# Redesigning a minibinder against an acylneuraminate cytidylyltransferase family protein

The target is an acylneuraminate cytidylyltransferase family protein from Actinomycetota.

Target sequence: MTNVLGLIPARGGSKSIPGKNLVDLGGRPLIAWTIESALNSSLSKVIVSTDSIEIATVCESLGAQVPFMRPEKISTDDSLSIDVVIHALDTLQEDFDSVMLLQPTSPFRSVSDIDDAIKLLFEADSVISVEAVGGKHPARMKFVDTDGYLVDPSFAEDVENMPRQQLSPLYIRSGAIYLTKVDSIRQRTFKGSKSKALIMPSSRSINIDSEFDLQIARALLAGGLL

Starting binder: QELTAENLNPKDKLEYIVAYRASGKALKERISKILGNYSEEEIDELIKEASKEELKKVVELGELLLNYADIMKMTEEQKKEVRELIEKIRKRL

The two are predicted to dock like this:
């Protein structure tokens, strides 16, 4: 059995949605969804890394541990997630086999998604959650230059409007789960050399970055579509 | 460097005091290590030092925590202590 640290990074600052981690989603703060699924999972320990006493107060009351306040220097828009994870490991000084990074902006990952990722972590450095790209396949992407003209990226499709069935299956990281062995984290990589995919359905892969995303998430809850 | 009271401006200290009043044992202990002990006189001085706009933000924090009080399982004493502080601040606005 592996000893897995669940790490929920939650900065206080957000320009896209003020107070994003504590904004209401279905009668609960956004971060509460992630804390609940993490606490009900096979994770050995669940902590929140935050620079915000406001977030720490809410999270502690919901049962997550807040063993330290995140230093300001790794709480900026330019801060790398890998540095947040390394700081948590250095500060806790506990033996973990791996760390699961659980971003609050992916509220609808399930307990089974977390547990399945843990089961998948064998003969690999990491398990990373992904979702199918569907119709928004990279082959169909274009740049729009400053004059408004379409410009093909190097990975553009060779045949205009190629039927979706002829495009290679492709996945995009959902952002919901990054499970990585500590050795790879110490080498400053979430993926490592060998990484397995946890394929998630799109309905559980919603990522909240804008007010529009939040309204979509609220509509999904009100409609019972989760 | 570790976070200490010397690194906190008056608004931040007031926010930590609001959090202290709203929080359970474990977080209270950590806040006490960062902030140290505080008195009602020290709170009054912080309120005098903070700007009007900073005090509005402290009141907003208290109101947000009270809004989630049921989910947070705040006791009646915790709610009372938070309410008393934000009302004291409001009198200075």
């Amino acid at each position: 059995m592996t000893n897995v640290l669940g790490l929920i990074p939650a900065r206080g600052g957000s320009k896209s949605i003020p107070g994003k981690n504590l904004v209401d989603l279905g009668g609960r703060p956004l971060i509460a969804w992630t804390i609940e699924s993490a606490l009900n999972s096979s994770l050995s320990k669940v902590i929140v890394s935050t620079d915000s006493i406001e977030i720490a107060t809410v999270c502690e009351s919901l049962g997550a541990q807040v063993p330290f306040m995140r230093p300001e220097k790794i709480s900026t828009d330019d801060s790398l997630s890998i540095d947040v994870v390394i700081h948590a490991l250095d500060t806790l000084q506990e033996d973990f086999d791996s760390v699961m990074l659980l971003q609050p902006t992916s509220p609808f990952r399930s307990v089974s998604d977390i547990d399945d990722a843990i089961k998948l972590l064998f003969e690999a450095d990491s398990v990373i959650s992904v979702e199918a790209v569907g119709g928004k396949h990279p082959a169909r992407m274009k740049f729009v230059d400053t004059d408004g003209y379409l410009v093909d990226p190097s990975f553009a499709e060779d045949v205009e409007n190629m039927p979706r069935q002829q495009l290679s299956p492709l996945y995009i990281r959902s952002g919901a789960i990054y499970l990585t062995k500590v050795d790879s984290i110490r080498q400053r990589t979430f993926k490592g050399s060998k990484s397995k995919a946890l394929i998630m359905p799109s309905s559980r892969s919603i990522n909240i970055d804008s007010e529009f995303d939040l309204q979509i998430a609220r509509a999904l809850l009100a409609g019972g579509l989760l | 460097q570790e976070l200490t009271a010397e690194n906190l401006n008056p608004k931040d200290k007031l926010e930590y005091i609001v959090a202290y009043r709203a929080s359970g044992k474990a977080l209270k202990e950590r806040i006490s290590k960062i902030l140290g002990n505080y008195s009602e006189e020290e709170i009054d001085e912080l309120i005098k030092e903070a700007s009007k706009e900073e005090l509005k933000k402290v009141v907003e924090l208290g109101e947000l925590l009270l809004n989630y009080a049921d989910i947070m399982k705040m006791t009646e004493e915790q709610k009372k202590e938070v309410r008393e502080l934000i009302e004291k601040i409001r009198k200075r606005l």

All structures and outcomes here are computed rather than measured, and real binding may differ.

## 1. Arg30→Ile and Tyr68→Leu

The binder's Arg30 hydrogen-bonds to the target backbone at Val66, while its Tyr68 does so at Leu22 and rests against the target's Arg28 and Pro29. What happens when Arg30→Ile and Tyr68→Leu make both purely hydrophobic?

The modelled interaction gets much weaker, and the binder cannot be placed reliably. Neither new side chain can form hydrogen bonds, so losing both backbone links at once may be the cause. The starting binder remains the working design.

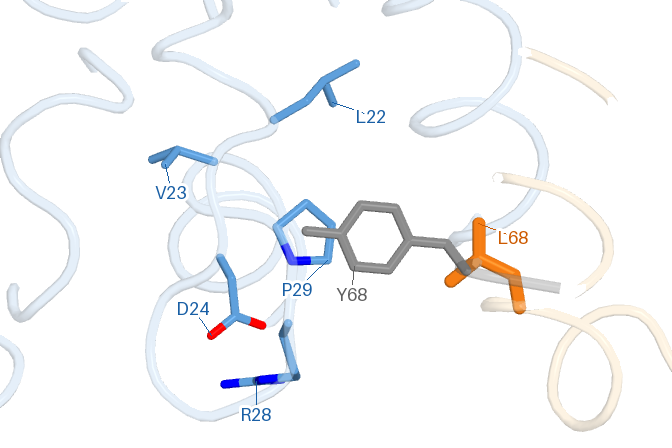
Tyr68→Leu overlaid on the earlier pose, with the old side chain gray, the new one orange, and target Leu22, Arg28 and Pro29 blue. Throughout, dashed lines are the polar contacts of just the one model drawn; only those that persist from model to model count as bonds in the text.

## 2. Ser23→Tyr and Leu27→His

Leu27, in the binder's second helix, lies against target Thr57 and Glu60, which the binder's loop residue Ser23 only grazes. How do Ser23→Tyr and Leu27→His fare?

This design is predicted to bind far worse, with no dependable arrangement on the target, and is dropped. Histidine may be too polar for leucine's place, or tyrosine may crowd the loop.

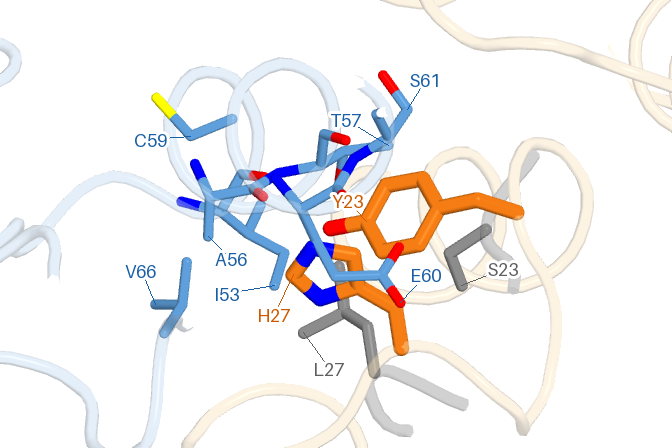
Leu27→His and Ser23→Tyr overlaid on the earlier pose, near target Thr57 and Glu60.

## 3. Leu64→Ile and Leu65→Phe

In the binder's fourth helix, Leu64 contacts target Leu22 and Glu54, and Leu65 contacts target Thr57. What follows from Leu64→Ile and Leu65→Phe?

The pair is predicted to strengthen binding and enters the working design. Ile64 only brushes its neighbors, but Phe65 spreads over target Glu54, Thr57 and Val58. The ring's wider coverage is a plausible reason, though neither replacement is tested alone.

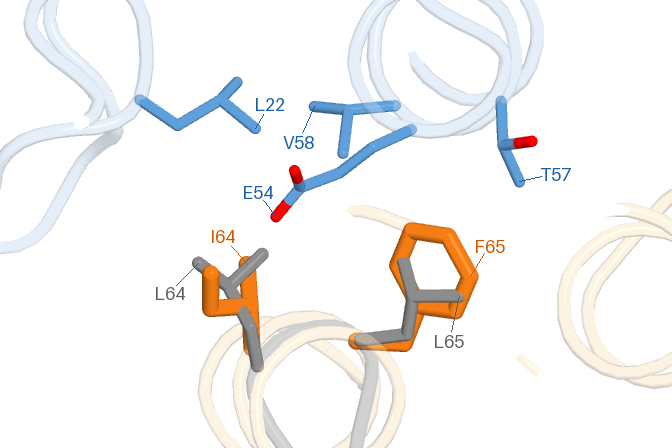
Leu65→Phe and Leu64→Ile with target Leu22, Glu54, Thr57 and Val58.

## 4. Tyr16→Gln and Leu27→Tyr

Tyr16, in the binder's first helix, leans on target Ile53, and binder Leu27 meets target Thr57 and Glu60. Do Tyr16→Gln and Leu27→Tyr, which remove one ring and add another, help or hurt?

The design underperforms badly in silico and is set aside. Gln16 still touches Ile53, and Tyr27 adds target Ala56, so the contacts do not explain the result. Placing polar groups against nonpolar surface may carry a cost.

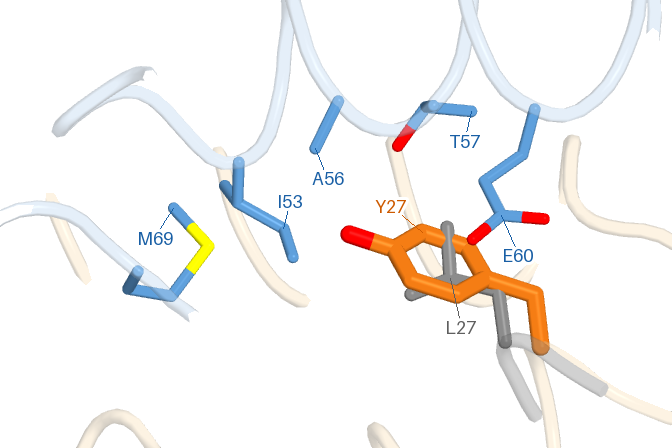
Leu27→Tyr with target Ala56, Thr57 and Glu60.

## 5. Tyr16→Met and Ala19→His

The binder's Tyr16 and Ala19 share target Ile53, and Ala19 also touches target Thr57. How does the interface respond to Tyr16→Met and Ala19→His?

The change is computed to be strongly unfavorable, and no trustworthy complex emerges. Histidine may not fit where alanine's methyl group sits, although losing the tyrosine ring could also matter. Neither replacement is kept.

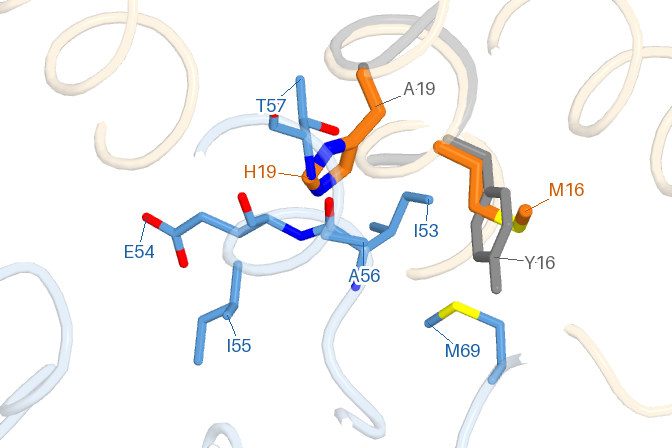
Ala19→His and Tyr16→Met overlaid on the earlier pose, near target Ile53 and Thr57.

## 6. Ala19→Asn and Tyr68→Val

Binder Tyr68 now hydrogen-bonds to the target backbone at Leu22 and Asp24 while covering target Arg28 and Pro29. Binder Ala19 faces target Ile53 and Thr57. What do Ala19→Asn and Tyr68→Val do?

They are predicted to weaken binding greatly, leaving the binder's position uncertain, and are discarded. Asparagine may be too large or polar beside Ile53, and both new residues are generally poor helix formers.

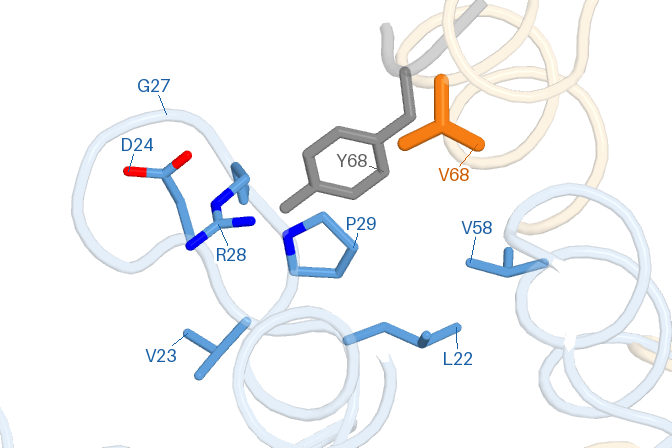
Tyr68→Val overlaid on the earlier pose, near target Leu22, Asp24, Arg28 and Pro29.

## 7. Leu27→Phe and Tyr68→Gln

Leu27→Phe enlarges the binder side chain on target Thr57 and Glu60, while Tyr68→Gln replaces the one bonded to target Leu22 and Asp24. Where does the balance fall?

The modelled interaction gets stronger, and both replacements are carried forward. Phe27 spans target Ile53, Ala56, Thr57 and Glu60, whereas Gln68 loses the hydrogen bonds and merely skims target Pro29 and Val58. Binder Ile71 shifts from target Arg28 to Pro29, and binder Ile31 and Phe65 release target Ile53 and Val58, respectively. The broad, nonpolar contact of Phe27 probably outweighs these losses, but its effect is not isolated.

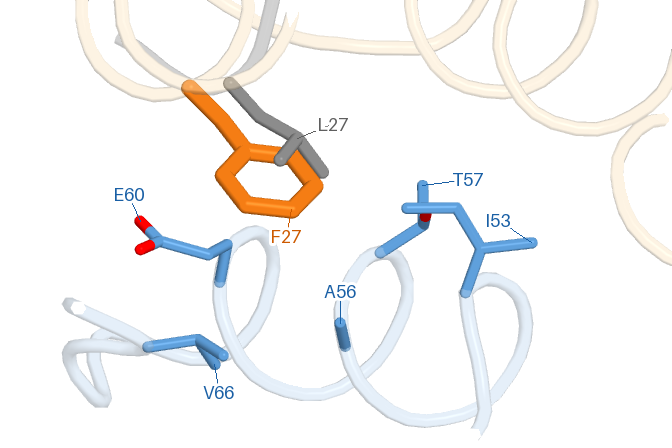
Leu27→Phe with target Ile53, Ala56, Thr57 and Glu60.

## 8. Phe27→Tyr and Leu61→Lys

Binder Phe27 covers the target helix between Ile53 and Glu60, and binder Leu61 rests on target Glu54. What comes of adding a hydroxyl with Phe27→Tyr and a positive charge with Leu61→Lys?

The result is predicted to bind much worse, so the working design stands. Tyr27 keeps the same partners, Lys61 forms a salt bridge with Glu54, and binder Gln68 bonds to the backbone of target Leu22. However, binder Glu15 now lies near the like-charged Glu54. That repulsion, or the cost of stripping water from the new polar groups, may exceed the gains.

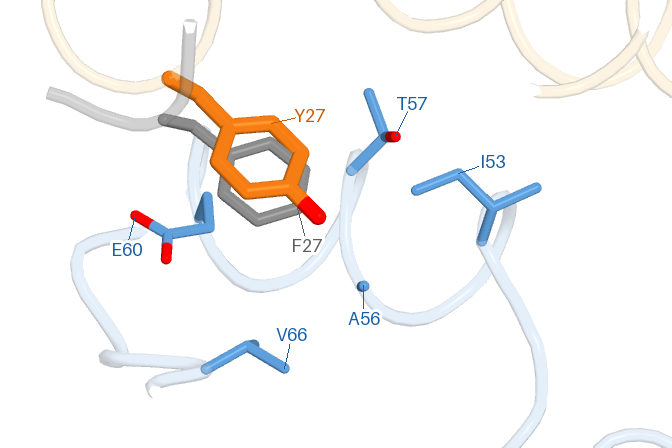
Phe27→Tyr with target Ile53, Ala56, Thr57 and Glu60.

## 9. Glu15→Gln and Glu49→Gln

The binder's Glu15 just reaches target Ile53, and its Glu49 has no lasting contact with the target. Does removing their charges through Glu15→Gln and Glu49→Gln matter?

Predicted binding is essentially unchanged, and the replacements are not adopted. Both glutamines stay as peripheral as the glutamates, which probably explains the indifference.

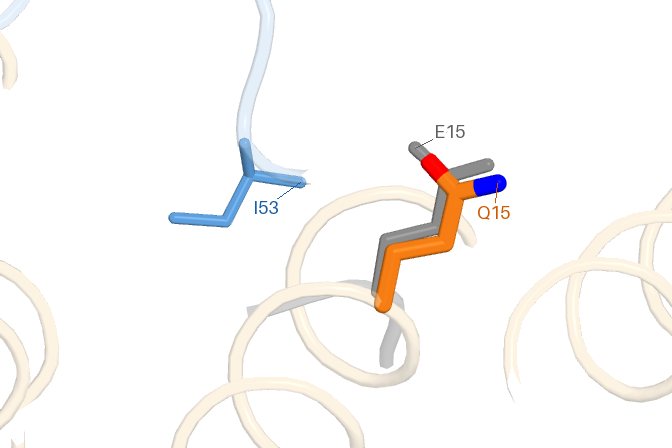
Glu15→Gln beside target Ile53.

## 10. Phe27→Val and Leu61→Asn

Binder Phe27 lies across target Ile53, Ala56, Thr57 and Glu60, with binder Leu61 against target Glu54. What is the effect of Phe27→Val and Leu61→Asn?

The modelled interaction becomes far weaker, with no reliable placement, and the pair is rejected. Valine probably cannot cover what the ring does, and asparagine offers less nonpolar surface than leucine.

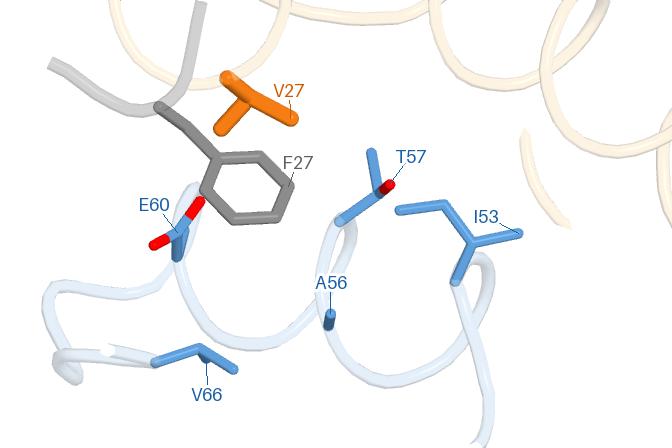
Phe27→Val with target Ile53, Ala56, Thr57 and Glu60.

## 11. Tyr16→Phe and Ile34→Val

Binder Tyr16 sits on target Ile53, and binder Ile34 lightly touches target Met69. How do two conservative trims, Tyr16→Phe and Ile34→Val, turn out?

They are computed to be unfavorable and are left behind. Phe16 retains Ile53, while Val34 makes no consistent target contact. This small difference does not clearly account for the outcome.

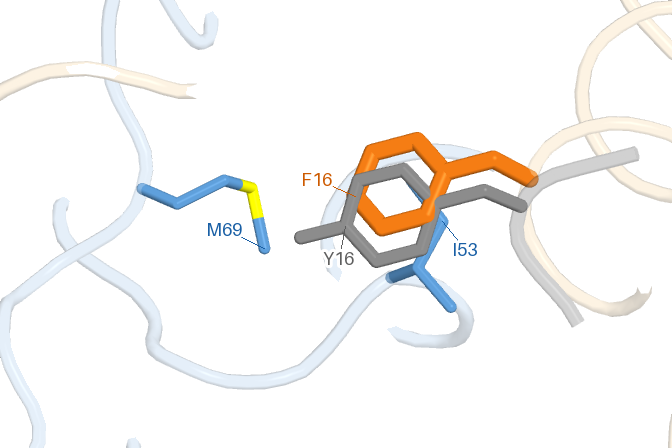
Tyr16→Phe with target Ile53 and Met69.

## 12. Ile64→Asn and Met72→Tyr

In the working design, Ile64 rests on target Glu54, and Met72 nestles against target Thr57, Val58 and Ser61. What happens with Ile64→Asn and Met72→Tyr?

This design underperforms by a wide margin in silico, yields no credible bound structure, and is dropped. A rigid ring may not fit where flexible methionine does, or asparagine may unsettle the fourth helix.

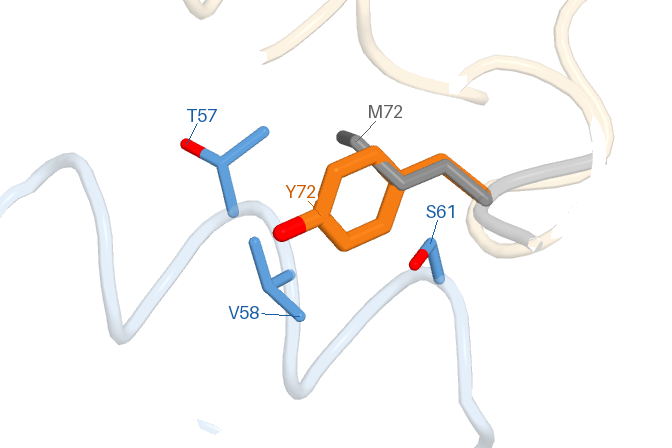
Met72→Tyr overlaid on the earlier pose, near target Thr57, Val58 and Ser61.

## 13. Phe27→Tyr and Arg30→Thr

Binder Arg30 now forms a salt bridge with target Glu60, at one end of the patch under binder Phe27. How does Phe27→Tyr do alongside Arg30→Thr?

The combination is predicted to weaken binding sharply and is not kept. Tyr27 leaves target Ile53 and reaches target Val66 and Met69. Thr30 bonds to the Val66 backbone and touches target Pro67 and Phe68. The backbone of binder Gly24 bonds to Glu60, but the salt bridge is gone, and binder Ala19 also loses Ile53. The new contacts with the target loop seem a poor trade for those on its helix.

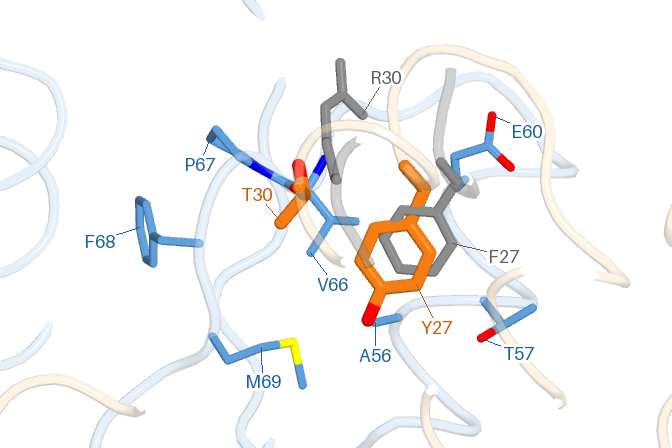
Phe27→Tyr and Arg30→Thr with target Glu60, Val66, Pro67, Phe68 and Met69.

## 14. Tyr16→Arg and Leu61→Ala

The binder's Tyr16 and Leu61 touch target Ile53 and Glu54, respectively. What do Tyr16→Arg and Leu61→Ala bring?

The modelled interaction gets weaker, and the working design stays. Both positions keep their partners, and binder Phe65 and Gln68 gain contacts with target Val58 and Leu22. Yet binder Ala19 slips off Ile53, and binder Glu15 approaches Glu54. Poorer nonpolar cover and charge repulsion may both contribute.

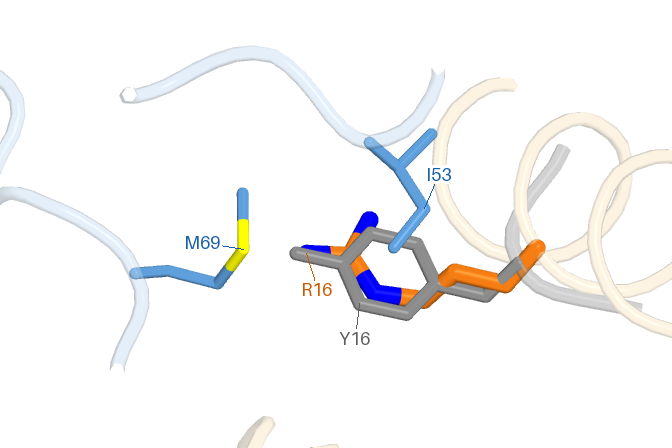
Tyr16→Arg with target Ile53 and Met69.

## 15. Leu61→Met and Gln68→Tyr

Binder Leu61 contacts target Glu54, while binder Gln68 hardly reaches target Pro29 and Val58. What results from Leu61→Met and Gln68→Tyr?

This design outperforms the working design in silico and takes its place. Met61 touches target Ile53 as well as Glu54. Tyr68 again bonds to the target backbone at Leu22 and Asp24 and covers target Arg28 and Pro29. Binder Phe65 regains Val58, and binder Ile71 returns from Pro29 to Arg28. Methionine's reach and the restored hydrogen bonds may both help.

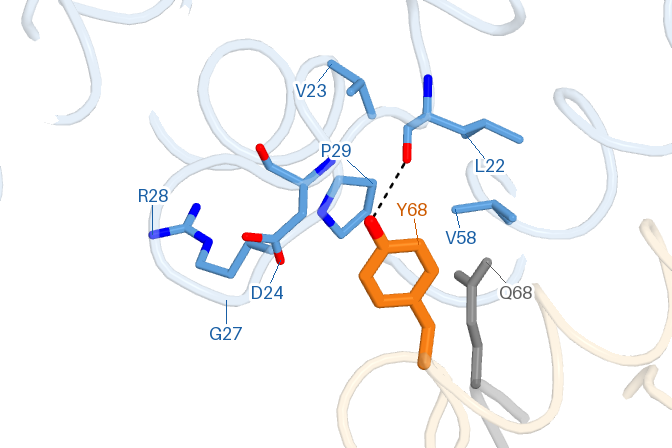
Gln68→Tyr with target Leu22, Asp24, Arg28 and Pro29.

## What this target wants from a binder

Design 15 is the best overall and is predicted to bind far better than the start. It carries Leu27→Phe, Leu61→Met, Leu64→Ile and Leu65→Phe.

Final binder: QELTAENLNPKDKLEYIVAYRASGKAFKERISKILGNYSEEEIDELIKEASKEELKKVVEMGEIFLNYADIMKMTEEQKKEVRELIEKIRKRL

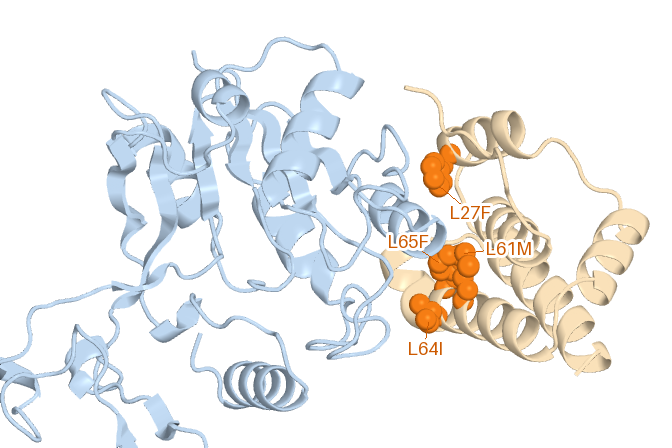
The final complex, with the target pale blue, the binder pale orange and side chains that differ from the start as orange spheres.

The predictions favor broad nonpolar coverage of the target helix from Ile53 to Ser61. On the binder, that means phenylalanine at 27 and 65, flexible methionine at 61 and 72, small alanine at 19 and tyrosine at 16. Polar links flank this patch. Binder Arg30 pairs with target Glu60 and the Val66 backbone, while binder Tyr68 bonds to the target backbone at Leu22 and Asp24, although glutamine is tolerated there alongside Phe27.

Because every replacement comes paired with another, the warnings are tentative. The predictions disfavor designs with histidine, tyrosine or valine at binder position 27, polar or very small residues at 61, larger polar residues at 19, or the loss of Tyr16, Arg30 or Met72. They favor extending nonpolar contact over adding polar groups to the central patch, even when those groups offer a salt bridge.